Substitutions in a minibinder against an mRNA interferase

The target is an mRNA interferase from Chloroflexota, possibly a single domain of it.

Target sequence: MIQRNDVLFVELPSPLGGAGREQTGRRPAIAVQDELTHLPTVLVLPVTSQLEARRFPFTLRVEPTTANGLTMPSIVLLFQMQVIDKRRVVRVIGKLEPDYADQLDVMMRRMLKL

Starting binder sequence: QNWSLGELAARALRESYGESFSDVIDEIENEDESEASDEEIEELIERNIEYLRRRVQEFRRRLRQ

Folding the sequences together gives this model.
Amino acid sequence: MIQRNDVLFVELPSPLGGAGREQTGRRPAIAVQDELTHLPTVLVLPVTSQLEARRFPFTLRVEPTTANGLTMPSIVLLFQMQVIDKRRVVRVIGKLEPDYADQLDVMMRRMLKL
Amino acid sequence: QNWSLGELAARALRESYGESFSDVIDEIENEDESEASDEEIEELIERNIEYLRRRVQEFRRRLRQ
């Protein structure tokens, strides 16, 4: 069962349709909610290893740890928050540390004007 | 309503399942091949943010009637 702040490995849909193969767009993502068992979807924040993304607003750098399952320094892209089908979740690879999770909460509140 | 931030957003955005909006990830990850400037990428980011804000505010408004 997917829980809030799980670090997931997911297959994101291709925005252009026939542009990519099934393996393109596989990446880590952060679950921002506990899944609801009767619903087929979950809300996630995609992650990139392209560190230059840090220069854009609403991004967070996360260091790799055994606990979070990331293998390299990564950037969470809050502005790419999106709903995905649970079947696109390949596996849970770890759990985001509380300090990072708290920073994401603050940033999401600012981004969404809540 | 005392939902966490993530729960609120998930409910607000549930109906956007299957909708596409700008995939800024591709522009960021393919900078050498991309012709988009930082300013153009920031515009895409702002468009995504405005879309998310609109969905969340509309959902909150419906909760209040």
């Amino acid at each position: 069962m997917i829980q809030r702040n799980d670090v997931l490995f997911v297959e994101l849909p291709s925005p252009l349709g026939g542009a990519g193969r099934e393996q393109t767009g596989r990446r880590p993502a952060i679950a921002v909610q506990d899944e609801l068992t009767h619903l087929p979807t979950v809300l996630v924040l995609p992650v990139t290893s392209q560190l230059e993304a840090r220069r854009f607003p609403f991004t967070l750098r996360v260091e790799p740890t055994t606990a979070n399952g990331l293998t390299m320094p990564s950037i969470v892209l809050l502005f790419q928050m999106q709903v995905i089908d649970k079947r696109r979740v390949v596996r849970v690879i770890g759990k985001l540390e509380p300090d990072y999770a708290d920073q994401l909460d603050v940033m999401m509140r600012r981004m969404l004007k809540l | 309503q005392n939902w966490s931030l993530g729960e609120l957003a998930a409910r607000a955005l549930r109906e956007s399942y299957g909708e596409s909006f700008s995939d800024v990830i591709d522009e960021i990850e393919n900078e050498d091949e991309s012709e988009a400037s930082d300013e153009e990428i920031e515009e895409l980011i702002e468009r995504n943010i405005e879309y998310l804000r609109r969905r969340v505010q509309e959902f909150r408004r419906r909760l209040r009637q």

All structures and outcomes here are computed predictions, judged at the binding interface, and none is measured.

The starting binder is the first template. The design bearing arginine 11 to tyrosine and arginine 61 to glutamate is predicted to stick about as well as this template. In helix 1, Arg11 only grazes the target's Leu36, whereas tyrosine lies against Leu36 and Leu39. The binder's Arg14 loses Leu39, however, so one contact may simply replace another. Position 61 makes no steady contact either way.

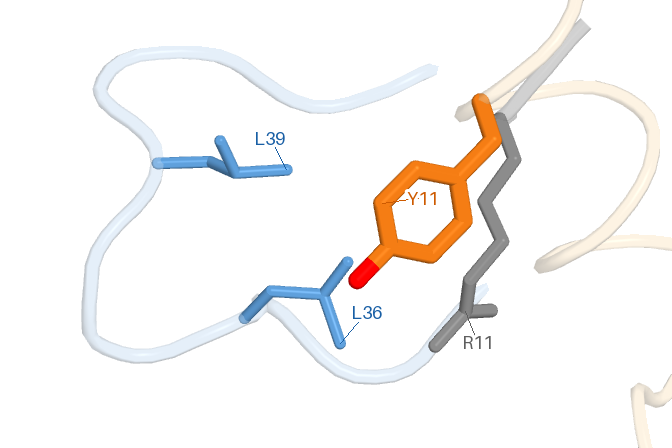
Arginine 11 to tyrosine near Leu36 and Leu39, with the old side chain gray, the new one orange and target residues blue. The close-ups each come from a single predicted structure, whose polar contacts are dashed; some don't hold up in repeat predictions, and the text doesn't count them.

With aspartate 23 to tyrosine and asparagine 48 to threonine, the predicted grip is about the same. Loop position 23 gives up the target's Pro15, and position 48, in helix 3, loses its hydrogen bond to the target's Phe79 backbone. A new backbone bond from binder Ile25 to target Gln80 may compensate.

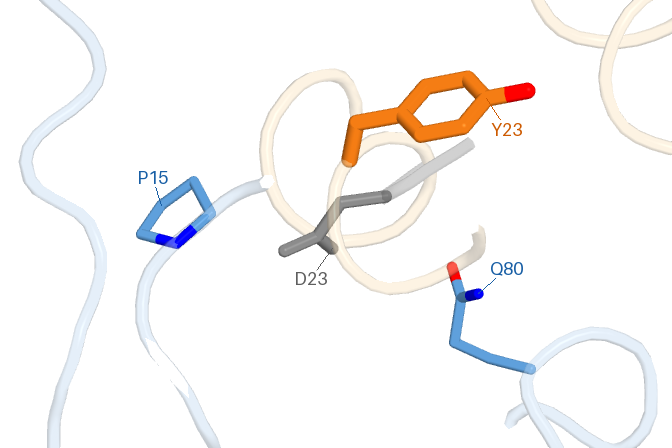
Aspartate 23 to tyrosine, with the target's Pro15 and Gln80.

After arginine 14 to histidine, tyrosine 17 to arginine and leucine 52 to phenylalanine, predicted affinity holds. His14 keeps the target's Leu39, adds Pro40 and hydrogen-bonds to Thr41. In helix 3, Phe52 settles against the target's Phe79 and Met81, which leucine only brushed. Loop position 17 loses the target's Val83, perhaps offsetting these gains.

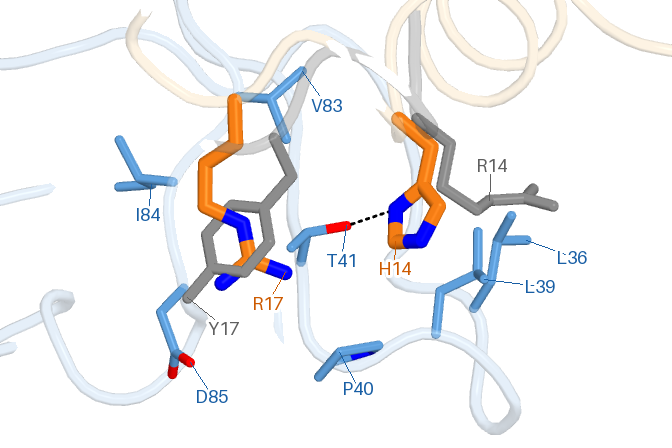
Arginine 14 to histidine and tyrosine 17 to arginine, with target residues including Leu39, Pro40, Thr41 and Val83.

The design bearing isoleucine 28 to threonine and arginine 60 to lysine is predicted to stick less well than the template. Ile28, in helix 2, nestles among the target's Gln50, Ala53, Phe56 and Phe79, while the smaller, polar threonine makes no steady contact. Lys60 still meets the target's Leu114, so lost hydrophobic packing at 28 is the likelier cause.

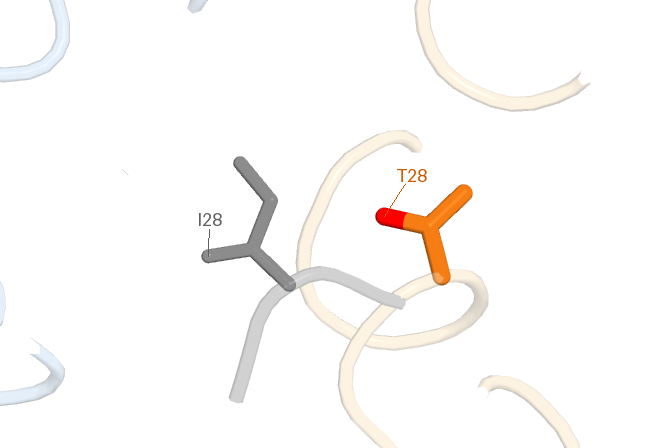
Isoleucine 28 to threonine, with the old binder laid onto the new pose and no target residue near enough to draw.

With arginine 14 to histidine, leucine 52 to phenylalanine and valine 56 to isoleucine, the predicted grip is tighter. His14 again bonds to the target's Thr41, Phe52 rests on its Phe79 and Met81, and Ile56, like valine, covers its Leu112 and Leu114. Compared with the earlier His14 and Phe52 design, this one both retains Tyr17 and adds Ile56, so no single residue earns the credit. All three substitutions carry forward as the new template.

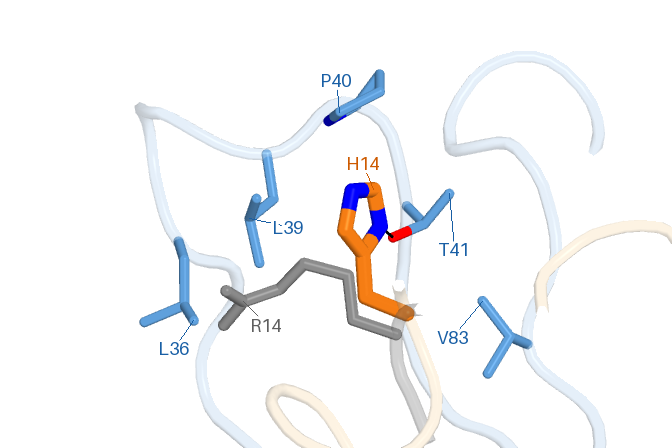
Arginine 14 to histidine, with target residues including Leu39, Pro40 and Thr41.

As a result of valine 24 to leucine and asparagine 48 to lysine, predicted affinity decreases. Leu24, in helix 2, keeps valine's contact with the target's Phe79, but Lys48 cannot reproduce asparagine's bond to that residue's backbone. Backbone bonds to the target's Gln80 also rearrange. Since threonine was tolerated at 48, the trouble may be lysine's length or charge more than the missing bond.

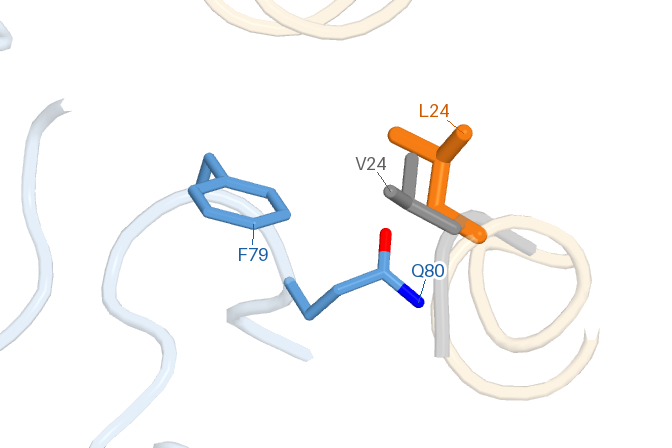
Valine 24 to leucine, with the target's Phe79 and Gln80.

The design bearing arginine 11 to tyrosine, valine 24 to leucine and aspartate 26 to glutamate is predicted to bind worse than the template. Tyr11 reaches beyond the target's Leu36 to Leu39 and hydrogen-bonds to His38. Position 24 keeps its contacts, and 26 has no steady ones. Nearby, binder Leu13 loses target Leu43 and binder Tyr17 loses target Thr41 and Ile84, which may outweigh the gain.

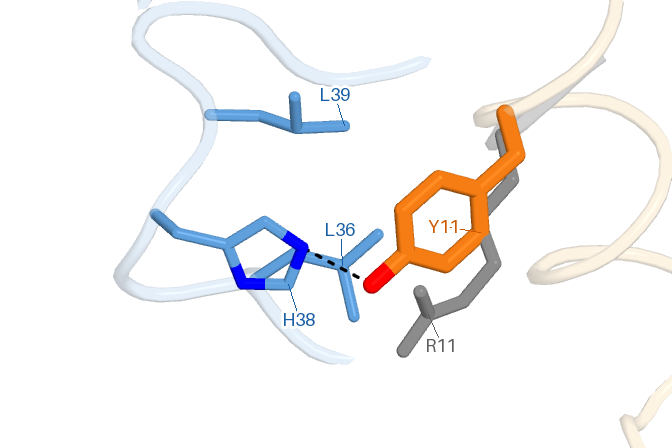
Arginine 11 to tyrosine, with the target's Leu36, His38 and Leu39.

With histidine 14 to tyrosine and valine 24 to leucine, the modelled grip is no tighter or looser. Tyr14 covers the target's Leu39, Pro40 and Thr41 without histidine's hydrogen bond, and Leu24 preserves valine's contacts. Packing by a ring may therefore be enough at position 14.

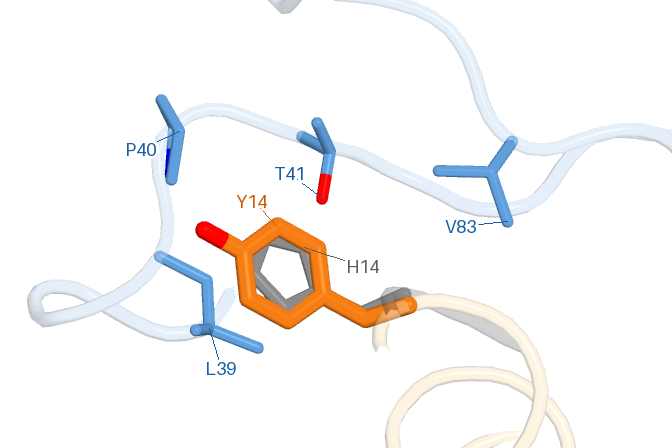
Histidine 14 to tyrosine, with the target's Leu39, Pro40, Thr41 and Val83.

After leucine 13 to alanine, valine 24 to serine and glutamate 29 to arginine, predicted affinity falls sharply. Ala13, in helix 1, cannot reach the target's Leu43 and Met81, and Ser24 loses its Phe79 and Gln80. In helix 2, Glu29 forms a salt bridge with the target's Arg27 and a hydrogen bond with Thr48; arginine, with the opposite charge, forfeits both and touches the target's Pro13 instead. Any of these losses could contribute.

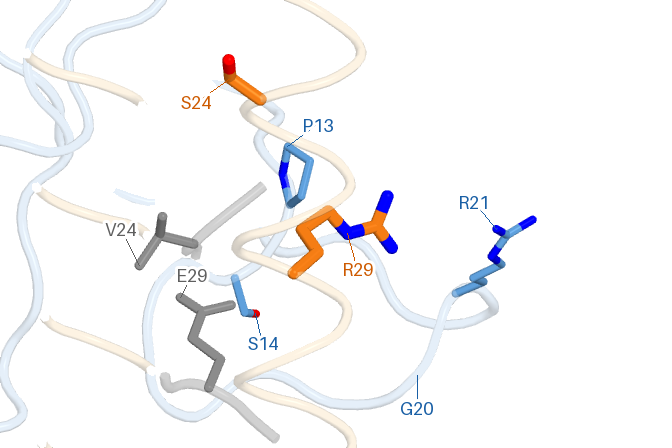
Glutamate 29 to arginine and valine 24 to serine, with the old binder laid onto the new pose and the target's Pro13, Ser14, Gly20 and Arg21.

The design bearing tyrosine 17 to lysine and isoleucine 28 to valine is expected to stick less well than the template. Lys17 abandons the target's Thr41, Val83 and Ile84. Val28 keeps the target's Ala53 and Phe56 but falls short of Gln50 and Phe79. As with threonine, a smaller side chain at 28 accompanies a decline.

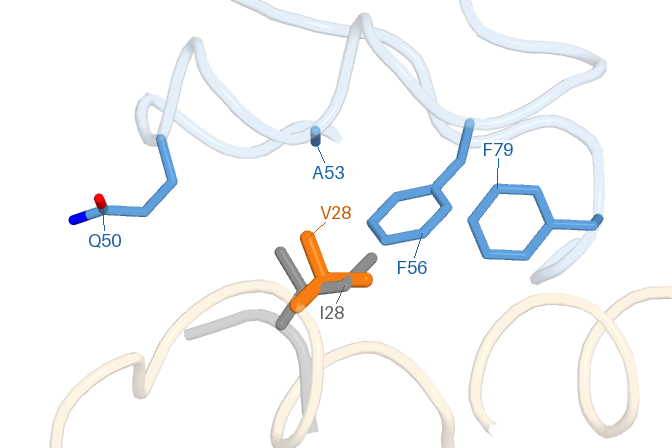
Isoleucine 28 to valine, with the target's Gln50, Ala53, Phe56 and Phe79.

With alanine 10 to isoleucine and tyrosine 17 to aspartate, the predicted grip is about unchanged. Asp17 loses all of tyrosine's steady contacts, while Ile10, in helix 1, adds the target's Val42 and Val83 to alanine's Gln33 and Leu43. Isoleucine may make up for the missing ring, so Tyr17 does not appear indispensable.

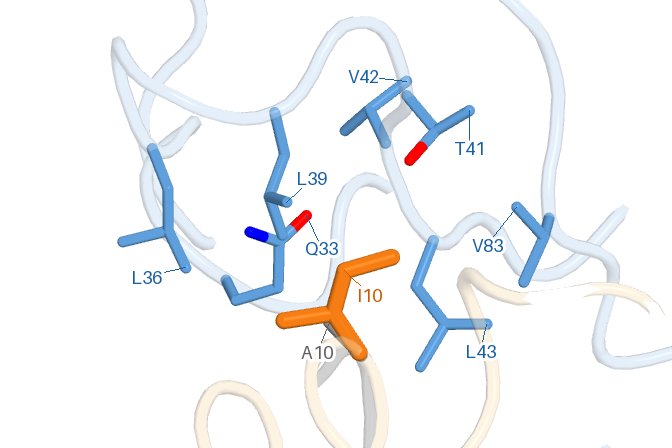
Alanine 10 to isoleucine, with target residues including Gln33, Val42, Leu43 and Val83.

After arginine 11 to glutamine, phenylalanine 21 to lysine and isoleucine 45 to proline, predicted affinity drops steeply. The complex cannot be modelled with confidence, so the new contacts are unknown. In the template, Arg11 meets the target's Leu36, Phe21 its Gln82, and Ile45 its Phe56, Pro57 and Phe79. Proline lacks a backbone amide hydrogen and may disrupt helix 3, though it is not tested alone.

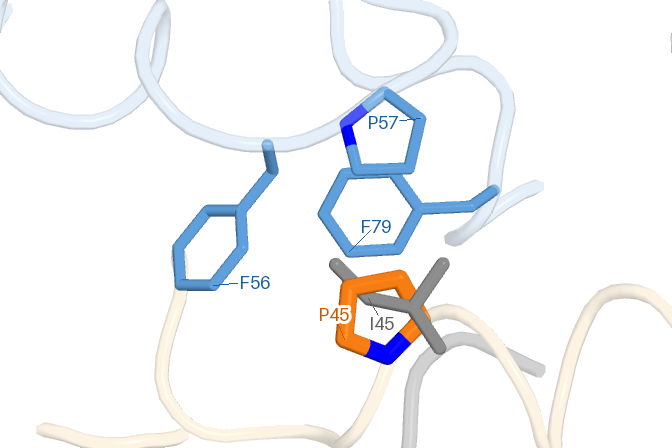
Isoleucine 45 to proline, with the target's Phe56, Pro57 and Phe79.

The design bearing glutamate 42 to methionine and isoleucine 56 to lysine is predicted to bind far worse than the template. Met42, in helix 3, keeps the target's Phe56 and adds Pro57. Lys56 still lies on the target's Leu112 and Leu114 and even bonds to the backbone of Leu112 and Lys113. These contacts do not explain the decline; burying a charge among leucines, beside another lysine, is one possible cost.

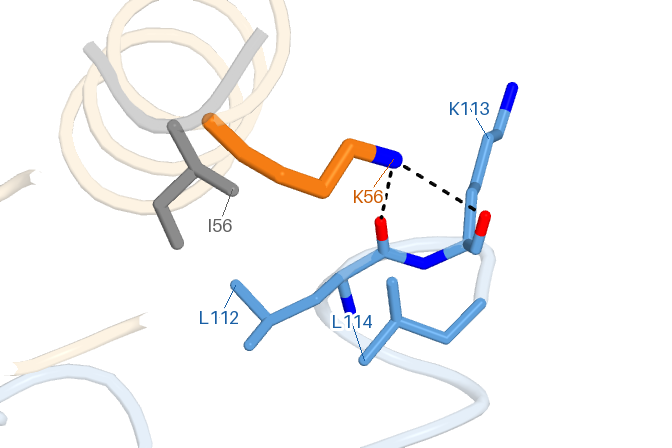
Isoleucine 56 to lysine, with the target's Leu112, Lys113 and Leu114.

With isoleucine 25 to valine, isoleucine 45 to alanine and arginine 60 to leucine, the predicted grip is much looser. Val25 gains the target's Arg27 but loses Leu77 and the backbone bond to Gln80. Ala45 retains only the target's Phe79, and Leu60 scarcely reaches its Leu114. Shortening these side chains together probably leaves the interface underfilled.

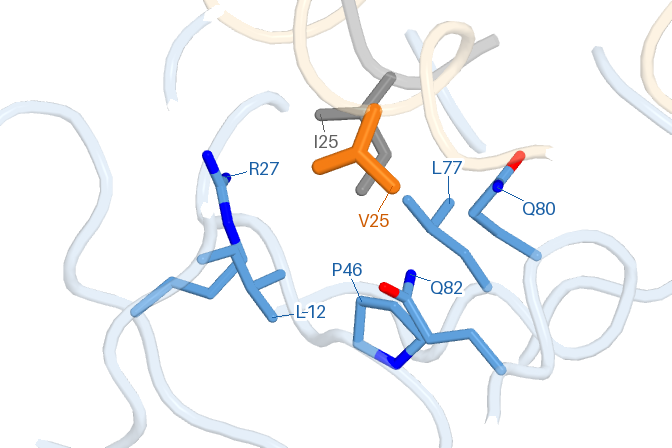
Isoleucine 25 to valine, with target residues including Arg27, Pro46, Leu77 and Gln80.

As a result of isoleucine 41 to phenylalanine and isoleucine 45 to valine, computed affinity decreases. Both helix 3 positions keep their partners: the target's Phe56 for 41, and Phe56, Pro57 and Phe79 for 45. Binder Asp38, however, stops packing against target Arg55 and Phe56. The altered shapes may fit less snugly around that ring.

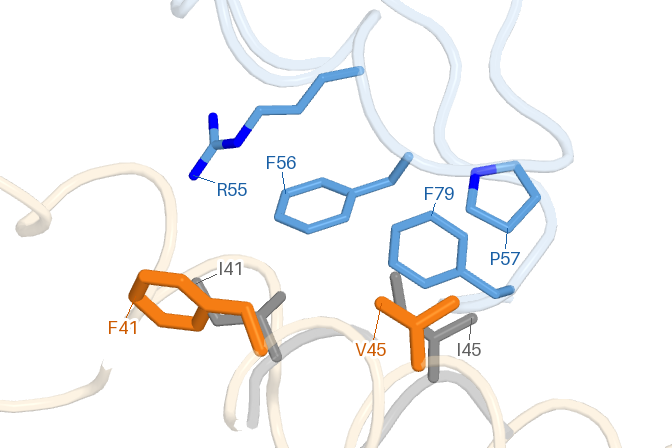
Isoleucine 45 to valine and isoleucine 41 to phenylalanine, with the target's Arg55, Phe56, Pro57 and Phe79.

The design bearing alanine 10 to glycine and valine 24 to leucine is predicted to stick better than the template. Gly10 only skims the target's Gln33 and Leu43, where alanine packed, and Leu24 keeps valine's contacts with its Phe79 and Gln80. Binder Ile25 gains target Arg27, but other contacts disappear, leaving the improvement unexplained. Leu24 has also appeared in unchanged and poorer designs, so the gain may depend on the pairing. Both substitutions enter the template.

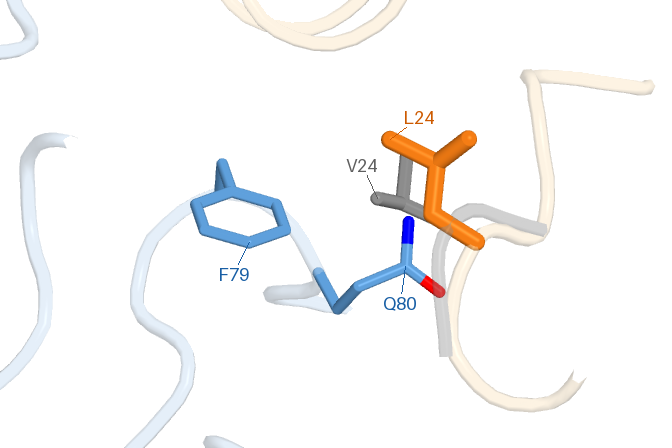
Valine 24 to leucine, with the target's Phe79 and Gln80.

With arginine 11 to tyrosine and asparagine 48 to lysine, the predicted grip is far looser. Tyr11 again adds the target's His38 and Leu39. Lys48 trades the bond to the target's Phe79 backbone for one to Gln80, while binder Ser22 and Leu24 lose their backbone bonds to Gln80. Lysine may be disturbing this network, as both designs containing it suggest.

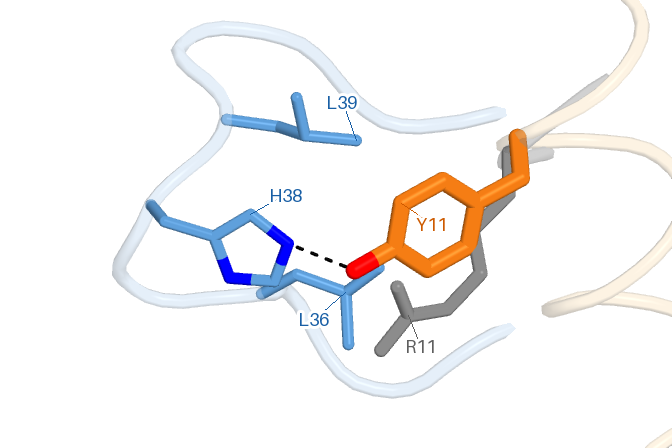
Arginine 11 to tyrosine, with the target's Leu36, His38 and Leu39.

After arginine 11 to tyrosine, aspartate 26 to glutamate and aspartate 32 to proline, predicted affinity decreases. Tyr11 extends from the target's Leu36 to His38 and Leu39, position 26 only grazes the target, and loop position 32 makes no steady contact either way. The contacts offer no clear cause, but they show that touching more of the target need not improve a design.

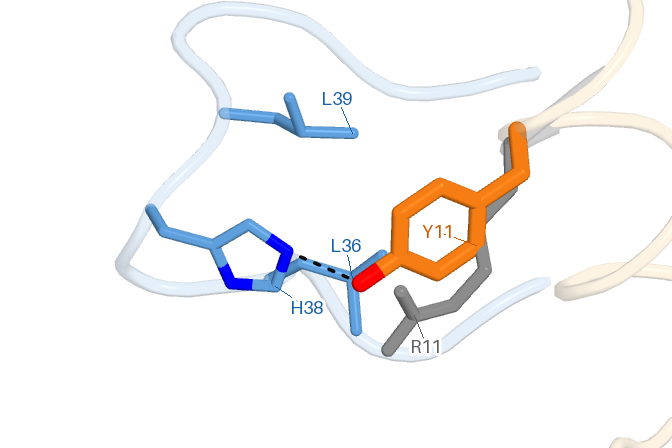
Arginine 11 to tyrosine, with the target's Leu36, His38 and Leu39.

The best design overall carries alanine 10 to glycine, arginine 14 to histidine, valine 24 to leucine, leucine 52 to phenylalanine and valine 56 to isoleucine. It is predicted to bind better than the starting binder, with a confidently modelled interface.

Final binder sequence: QNWSLGELAGRALHESYGESFSDLIDEIENEDESEASDEEIEELIERNIEYFRRRIQEFRRRLRQ

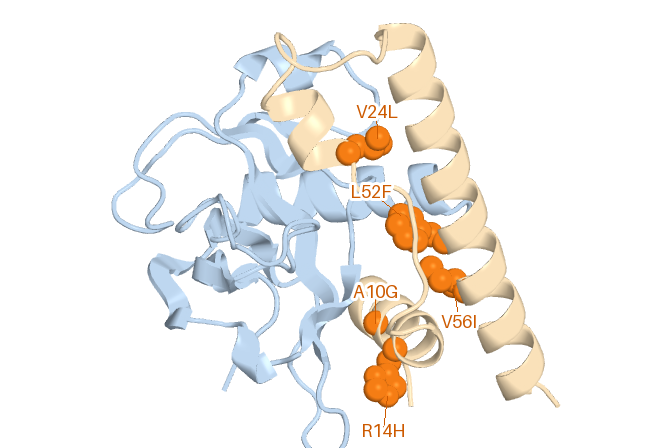
The whole final complex, with the target pale blue, the binder pale orange and side chains that differ from the start as orange spheres.

The predictions favor a binder that fills the target's hydrophobic surfaces closely, although every lesson here comes from combined substitutions. Around the target's Phe56 and Phe79, they favor isoleucine at binder positions 28, 41 and 45, leucine or valine at 24, and phenylalanine at 52, which also covers the target's Met81 alongside binder Leu13. Binder Ile25 suits the surface by the target's Pro46, and an uncharged, branched side chain at 56 suits its Leu112.

Among polar contacts, the predictions favor keeping binder Glu29 opposite the target's Arg27 and Thr48, a short neutral residue at 48, and the backbone bonds to the target's Gln80. Binder Glu31 and Asp38 pair with the target's Arg55, though neither is varied. Histidine or tyrosine at 14 fits the target's Leu39 to Thr41, and glycine at 10 is favored together with Leu24.

The predictions argue against shrinking binder positions 13, 25, 28 or 45, placing proline at 45, and introducing positive charge at 29, 48 or 56. Tyrosine at 11, despite its extra contacts, never appears in an improved design.